The target was a TfoX/Sxy family protein from Alphaproteobacteria, or possibly one domain of it: MGTSDSVKILAERVRAIIDKPTVVKRMFGGLTFMLNGNMLCCISTKGLMARVGAAAEADALTRPFATRCLGAGRPMAGFILVDHRGVASDTDLRIWVELALDYVGNLPPKKPKTRKTSPHKPEMTTRTSRKVS

The starting antibody Fv, numbered sequentially along each chain, was: VH: DVQLQESGPSLVKPSQTLSLTCSVTGDSITDRASSWIRKFPGNRLEYMGFVKNEEEIIYNPSLKSRISITRDTSKNQYYLDLNSVTTEDTATYYCANGALEYWGQGTLVTVSA VL: DIVLTQSPATLSVTPGNSVSLSCRASQSVSKFLHWYQQKSHESPRLLIKYASTLESGIPSRFSGSGSGTDFTLSINSVETEDFGMYFCQQSFSPPTTFGGGTKLEIK

The predicted pose of the binder on its target:
């Protein structure tokens, strides 16, 4: 119930902005968009976690409802958590997604590991491809 | 609608501390960064610094340890203190939100004997 | 500190014509470059954020382009209310810095 409404709506809004092939996985406590094997952003009940890179942190933290992400109680350099209020407008969401795209789109691709999990949650429709969430 | 308004003295003597208040209406400062900027005669803008919370305060190094930016979330105000002023600190002072999207009207502060 | 150099210092234009204002950074600021307008006796007004994103409420005749070190603010068909000062600002490397401004005036 909780993940179906707000998370699905935000994920669809994010998908509409991204014009590059991405793979969606359940990681980091939410629906995570992967670009060339690198985490781009994650949608959860907390809002949007965006990978903007360490250089963009100072700028990102000037924006409302933006905080540093913590992983296992430690700061995750280059990751910003944006509360749902901070991505309520399409303009604000686009800013965050494009900041992440600019950073992650320039990272070297990550090599896939052997024995990649066949998605338990692949969509069963004819539109389920690993490039389309 | 968000409004910011600067208040404080328009004249300060050299060596004294310049103290300004920014009052914010229409939005809470609790979850946002708040900034101070000044414009010198001759149209040069200088970013002075911001405060987001007690752990996130950034000052322009050019102001060294002369600057202090603080806030009172219960009054929805933030404050600028600039110590040991000289005539070179004469400027129009603005407060703004952290991303510099909304600016106050500005207040001219003259430093003169 | 990153130095932003704006050119020209003054730009004279007849209303209805189009102009471009330049901002050049001393080192790359990526897309973290923003544009402001300031008219006489007014506060700065944000026009463009992140090089090319038009701020809400700003007329579509304003546009921005560039990344890295070279940025341009364009005004298509200048109107009389557009005259004033224009500043660029970078948010890539602390401290945040501003350019020296371009004055847009009637020809």
């Amino acid at each position: 119930m909780g993940t179906s409404d707000s998370v699905k709506i935000l994920a669809e809004r994010v998908r509409a902005i991204i014009d590059k092939p991405t793979v969606v996985k359940r990681m980091f406590g939410g629906l995570t968009f992967m670009l060339n094997g690198n985490m781009l952003c994650c949608i959860s009940t907390k809002g949007l976690m965006a990978r903007v890179g360490a250089a963009a942190e100072a700028d990102a933290l000037t924006r409302p409802f933006a905080t540093r992400c913590l992983g296992a109680g430690r700061p995750m350099a280059g990751f910003i958590l944006v509360d749902h209020r901070g991505v309520a407008s399409d303009t604000d969401l686009r800013i965050w997604v494009e900041l992440a795209l600019d950073y992650v789109g320039n990272l070297p691709p990550k090599k896939p590991k052997t024995r990649k999990t066949s998605p338990h949650k692949p969509e069963m429709t004819t539109r389920t491809s690993r490039k389309v969430s | 609608d968000v409004q910011l308004q600067e208040s404080g003295p328009s004249l300060v003597k050299p060596s004294q501390t310049l103290s300004l208040t920014c009052s914010v209406t229409g939005d809470s400062i609790t979850d946002r960064a708040s900034s101070w900027i000044r414009k010198f005669p001759g149209n040069r803008l200088e970013y002075m610094g911001f405060v987001k919370n007690e752990e996130e305060i950034i000052y322009n190094p050019s102001l060294k340890s002369r600057i202090s930016i603080t806030r009172d979330t219960s009054k929805n105000q933030y404050y600028l203190d600039l110590n040991s002023v000289t005539t070179e600190d004469t400027a129009t002072y603005y407060c703004a939100n952290g991303a510099l999207e909304y600016w106050g009207q500005g207040t001219l502060v003259t430093v003169s004997a | 500190d990153i130095v932003l150099t704006q050119s020209p210092a003054t730009l004279s234009v007849t209303p209805g014509n189009s102009v471009s204002l330049s901002c050049r950074a001393s080192q790359s600021v990526s897309k973290f470059l923003h544009w402001y307008q300031q008219k006489s006796h007014e506060s700065p007004r944000l026009l463009i954020k992140y090089a090319s994103t038009l701020e809400s409420g700003i007329p579509s005749r304003f546009s921005g382009s560039g990344s890295g070190t070279d940025f341009t603010l364009s005004i298509n068909s200048v109107e009389t209310e557009d005259f004033g000062m224009y500043f660029c600002q970078q948010s890539f490397s602390p401290p945040t810095t501003f350019g020296g401004g371009t004055k847009l005036e009637i020809k």

Every structure and effect described here was predicted by computation and judged at the binding interface, not measured.

The first candidate was VL F32L+Y50W+S91P, and its predicted affinity fell far below that of the baseline, the best design so far, which here was the starting one. All of these positions had touched the target's D59. VL Y50 and S91 hydrogen-bonded to it, while VL F32 lay against it and the target's A56 and L99. None of the replacements could be placed with confidence. Proline has no hydroxyl to offer, and tryptophan presents its donor differently from tyrosine, so disruption around that aspartate was a reasonable suspect, though no single substitution could be blamed.

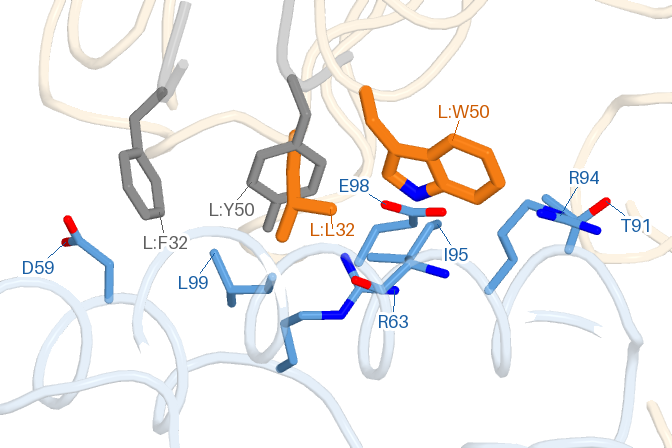
VL Y50W and F32L near the target's D59, R63, I95 and L99, with old side chains in gray, new ones in orange and target residues in blue. Here and below, any dashes link polar atoms that lie close in one sampled model; the text follows the consensus of the predictions, so the two can differ.

With VH D31E and VL Y50T+F92L, the modelled interface was plausibly much less stable than the baseline's. VH D31 had rested on the target's F65, their backbones hydrogen-bonded, and VL F92 had rested on the target's A55. VL Y50 had covered the target's I95 and L99 as well as bonding to D59. Threonine keeps a hydroxyl but has little of tyrosine's reach. Again the new residues had no reliable placement, and their effects could not be separated.

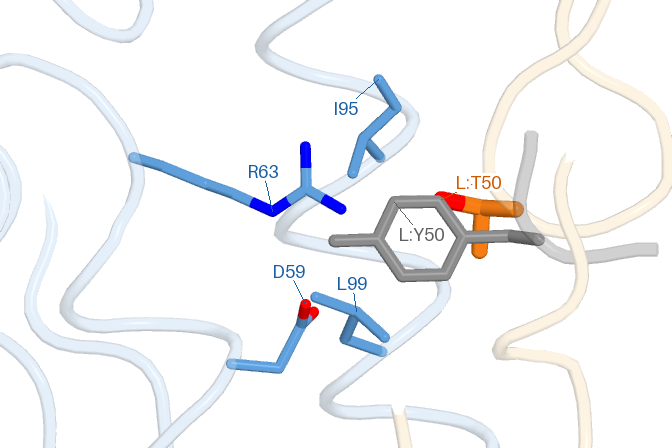
VL Y50T beside the target's D59, R63, I95 and L99.

What VH A99Y produced, in CDR-H3, was far weaker predicted binding. The alanine had only grazed the target's T62 and R63, whereas the tyrosine pressed against both and reached P64. Meanwhile, the salt bridge from VH E101 to the target's R63 disappeared. More contact was evidently not enough, and the ring may have crowded a spot better suited to a small residue.

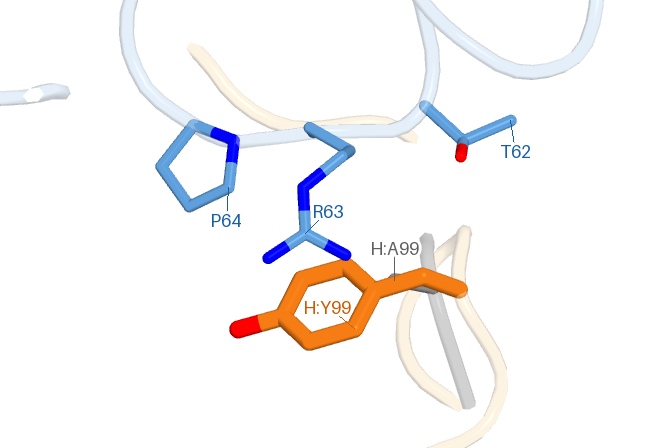
VH A99Y beside the target's T62, R63 and P64.

The affinity computed for VL T96S roughly equalled that of the baseline. Neither threonine nor serine at this CDR-L3 position made lasting contact with the target, so removing a methyl group had little to disturb. The starting design stayed in place.

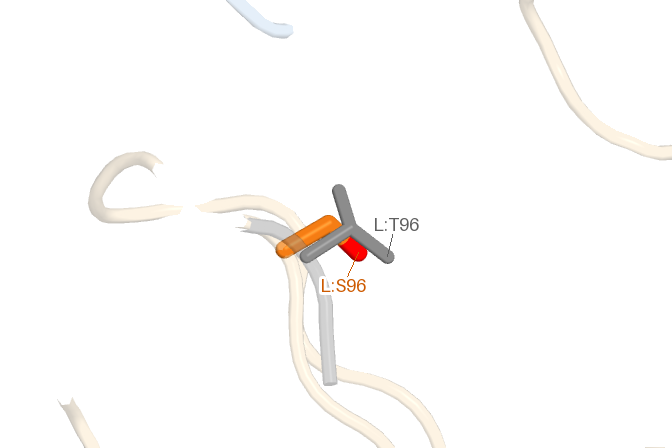
VL T96S, with no target residue near enough to be drawn.

After VL S30R, the predicted interface was plausibly more stable. The short serine in CDR-L1 had had no consistent partner, but arginine reached the target's D102 and formed a salt bridge. The likely benefit was a long, positive side chain meeting an acidic residue on a target helix, without giving up an existing contact. This candidate became the baseline.

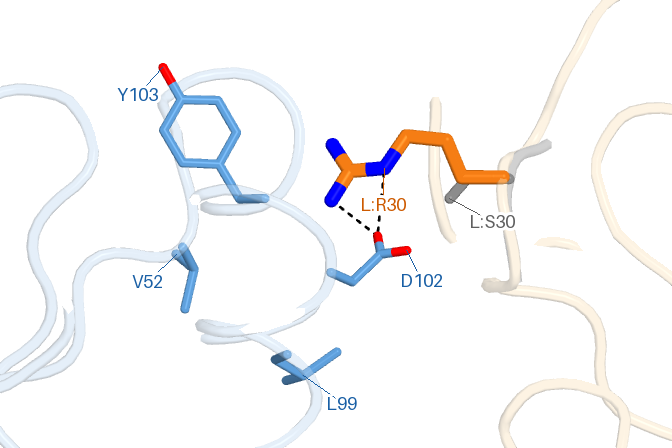
VL S30R with the target's V52, L99, D102 and Y103.

VL F32K, in the same loop, gave weaker binding in the prediction. The phenylalanine had sat firmly against the target's A56, D59 and L99, and lysine merely brushed them. VL R30 gained packing against the target's D102, but VL F92 lost its hold on A55. A positive charge might have seemed a natural partner for the aspartate, yet no salt bridge appeared. This site seemed to need the broad face of a ring, so the phenylalanine stayed.

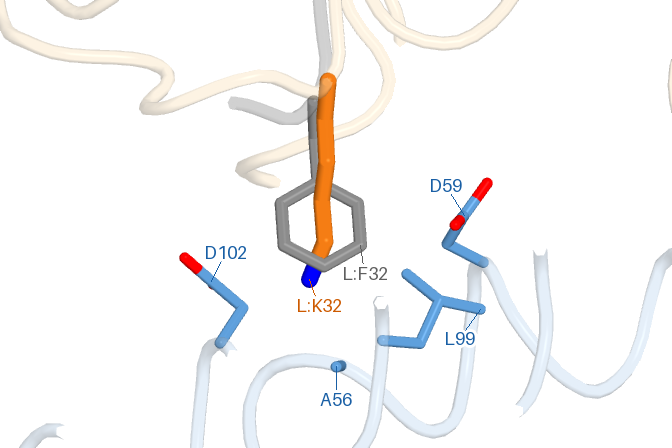
VL F32K with the target's A56, D59, L99 and D102.

The modelled affinity with VH A33L trailed that of the baseline. Alanine and leucine in this CDR-H1 position both contacted the target's T62, and the differences lay around them. VH D31 lost its packing on the target's F65, VH F50 came away from T62, and VH K52 lost its hydrogen bond to the backbone of R63. A new bond from VL R30 to the backbone of the target's V52 did not compensate. The larger side chain probably nudged its neighbours out of position, and it was not kept.

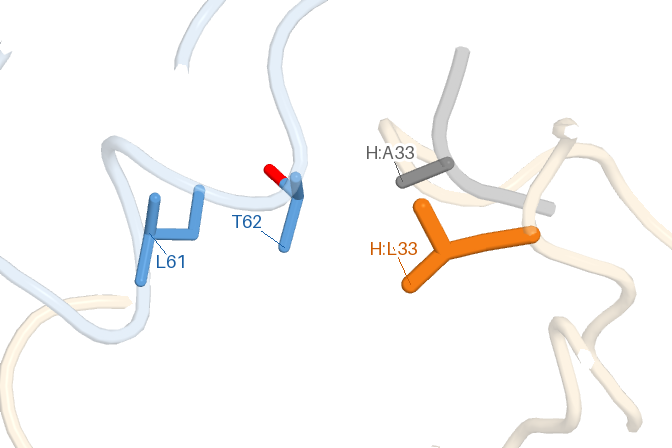
VH A33L beside the target's L61 and T62.

Next came VH D31I+R32Y+I58L, whose interface was plausibly more stable in the model. VH I31 preserved the backbone hydrogen bond to the target's F65, which does not require any particular side chain, and extended its packing from F65 to P64. VH Y32 lay against the target's P64, where the arginine had touched both P64 and F65. In CDR-H2, VH L58 just reached the target's A58, where isoleucine had made no regular contact. Exchanging charged residues for greasier ones made chemical sense against a proline and a phenylalanine, but the credit belonged to the set, which entered the baseline whole.

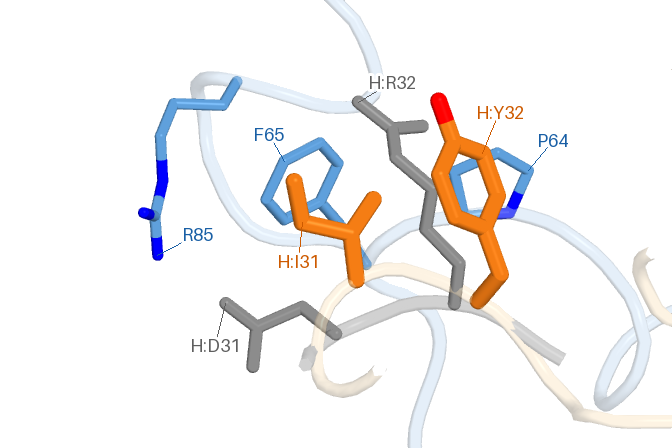
VH D31I and R32Y with the target's P64, F65 and R85.

The predicted result of VH E55Y+G98N+A99T was much weaker binding. VH E55 had lightly touched the target's R68, and tyrosine found no stable partner. In CDR-H3, VH N98 pressed on the target's T62, which glycine had only skimmed, while VH T99 kept a faint touch on T62 but not R63. Elsewhere, VH A33 lost contact with the target's T62 and VH E56 with L61, although VL R30 bonded to the backbone of V52 and VL T53 met I95. The substitutions could not be judged individually, but the outcome again fitted the idea of little spare room around the target's T62. None was carried forward.

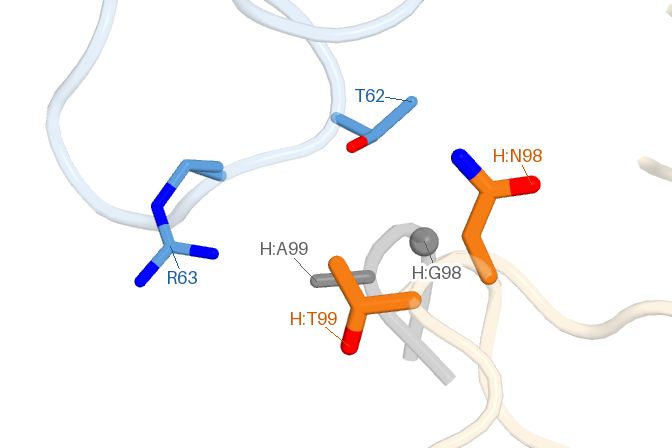
VH A99T and G98N beside the target's T62 and R63.

VL F32Y conferred a computed affinity exceeding that of the baseline, and it was adopted. Unlike lysine earlier, tyrosine preserved the ring's packing on the target's A56, D59 and L99. Next door, VL K31 gained a salt bridge to the target's E98. The added hydroxyl showed no hydrogen bond of its own to the target, so the gain may have come from a subtle adjustment of the loop, though the contacts did not settle that.

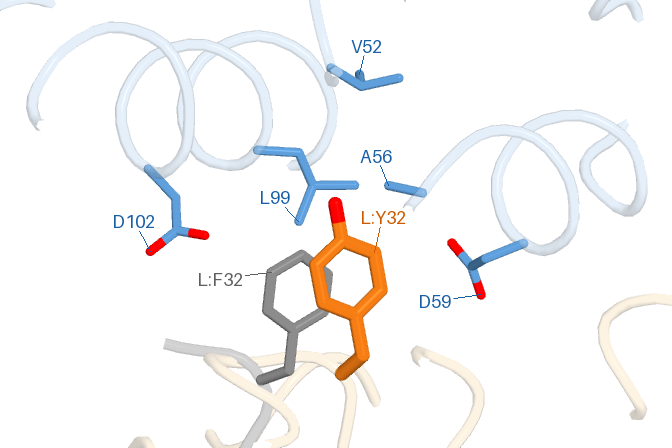
VL F32Y with the target's V52, A56, D59, L99 and D102.

With VL Y50Q, the interface was predicted to be far less stable. This CDR-L2 tyrosine had hydrogen-bonded to the target's D59 and lain against D59, R63, I95 and L99. Glutamine kept only the contact with L99. The bridge from VL K31 to the target's E98 also went, and even relief of the like-charge encounter between VL K49 and the target's R63 did not rescue the design. Here the position was changed alone, and the result suggested that it needed both a ring and a well-placed hydroxyl. That was consistent with the earlier combinations containing tryptophan or threonine.

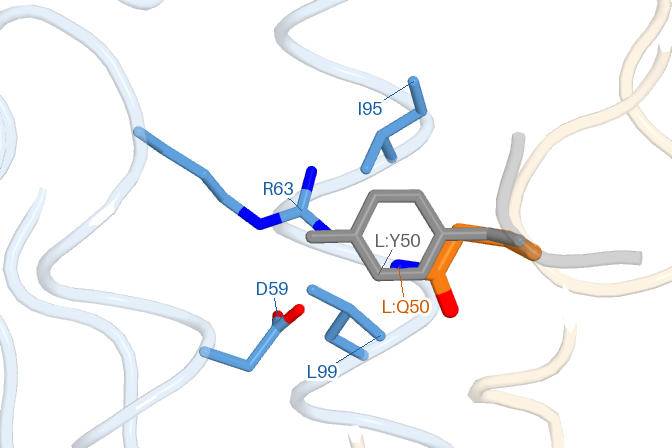
VL Y50Q beside the target's D59, R63, I95 and L99.

What VL F92Y produced was essentially unaltered predicted binding. In CDR-L3, tyrosine retained the contact with the target's A55 and added A56. VL R30 gained a hydrogen bond to the backbone of the target's D102, while VL K31 lost its bridge to E98. These changes may have offset one another or simply mattered little. Either ring appeared acceptable, and the baseline kept phenylalanine.

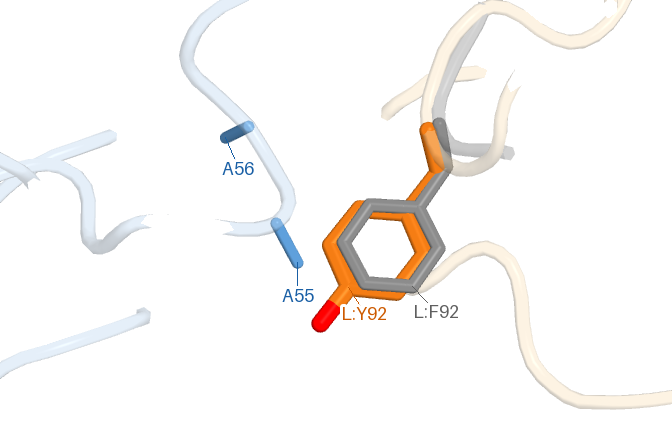
VL F92Y beside the target's A55 and A56.

The affinity expected from VH I57Y about matched that of the baseline, and the substitution was left out. Neither residue at this CDR-H2 position engaged the target consistently. The distant bridge between VL K31 and the target's E98 vanished again at no evident cost, which argued against treating it as the whole explanation for the gain from VL F32Y.

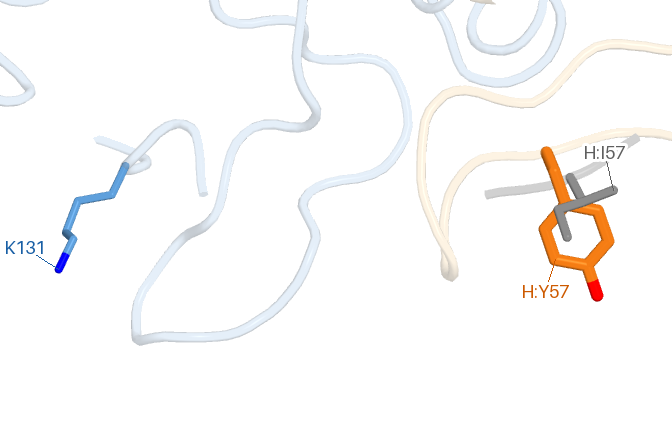
VH I57Y with the target's K131.

After VH Y59D, the modelled interface was plausibly as stable as before, so the baseline stood. This CDR-H2 position had no persistent target contact with either side chain. The target's R68 exchanged its salt-bridge partner, from VH E56 to VH E55, and VH F50 picked up the target's L61. Once more, VL K31 let go of the target's E98. The rearrangement brought no clear advantage.

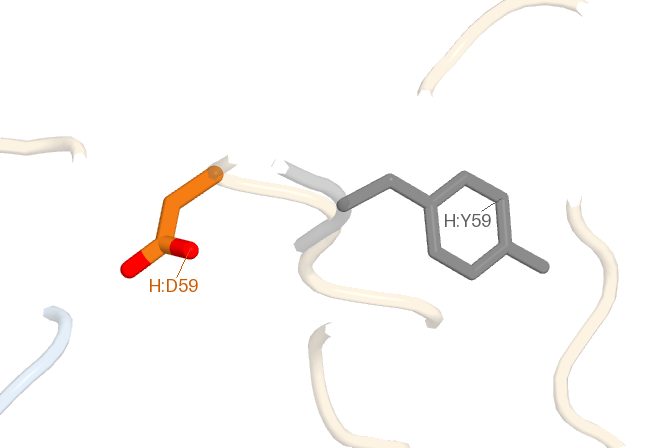
VH Y59D, with the old binder overlaid on the new pose and no target residue close enough to be drawn.

The best design overall therefore carried VH D31I+R32Y+I58L and VL S30R+F32Y. It was predicted to bind far better than the starting design, with a confidently modelled interface, and its sequence was: VH: DVQLQESGPSLVKPSQTLSLTCSVTGDSITIYASSWIRKFPGNRLEYMGFVKNEEEILYNPSLKSRISITRDTSKNQYYLDLNSVTTEDTATYYCANGALEYWGQGTLVTVSA VL: DIVLTQSPATLSVTPGNSVSLSCRASQSVRKYLHWYQQKSHESPRLLIKYASTLESGIPSRFSGSGSGTDFTLSINSVETEDFGMYFCQQSFSPPTTFGGGTKLEIK

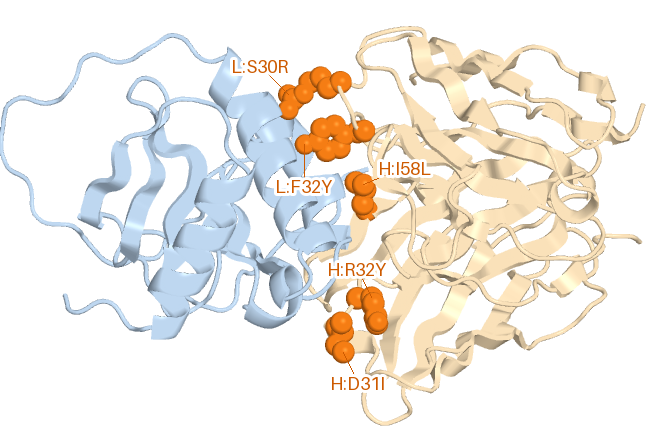
The whole final complex, with the target in pale blue, the binder in pale orange and side chains that differ from the start as orange spheres.

So what did this target want from a binder? On its helical face, the predictions favored aromatic packing around D59, I95 and L99. That meant tyrosine at VL 50, bonding to the target's D59 alongside VL S91, and a ring at VL 32, preferably tyrosine. At the edges, they favored arginine at VL 30 for the target's D102, and accepted phenylalanine or tyrosine at VL 92 over the target's A55.

Along the target's neighbouring loop, the predictions favored isoleucine and tyrosine at VH 31 and 32 against P64 and F65, although these were tested only together and with VH L58. The best model also retained VH K52, bonding to the backbone of the target's L61, R63 and A66, and an acidic partner for the target's R68 in VH E56. Around the target's T62, small residues were favored, with VH A33 packing against it and VH A99 making a backbone hydrogen bond. The changes to avoid, by these predictions, were adding bulk there and trading the rings at VL 32 and 50 for flexible polar chains, while the substitutions tried at positions without steady contact, VL 96 and VH 57 and 59, offered little either way.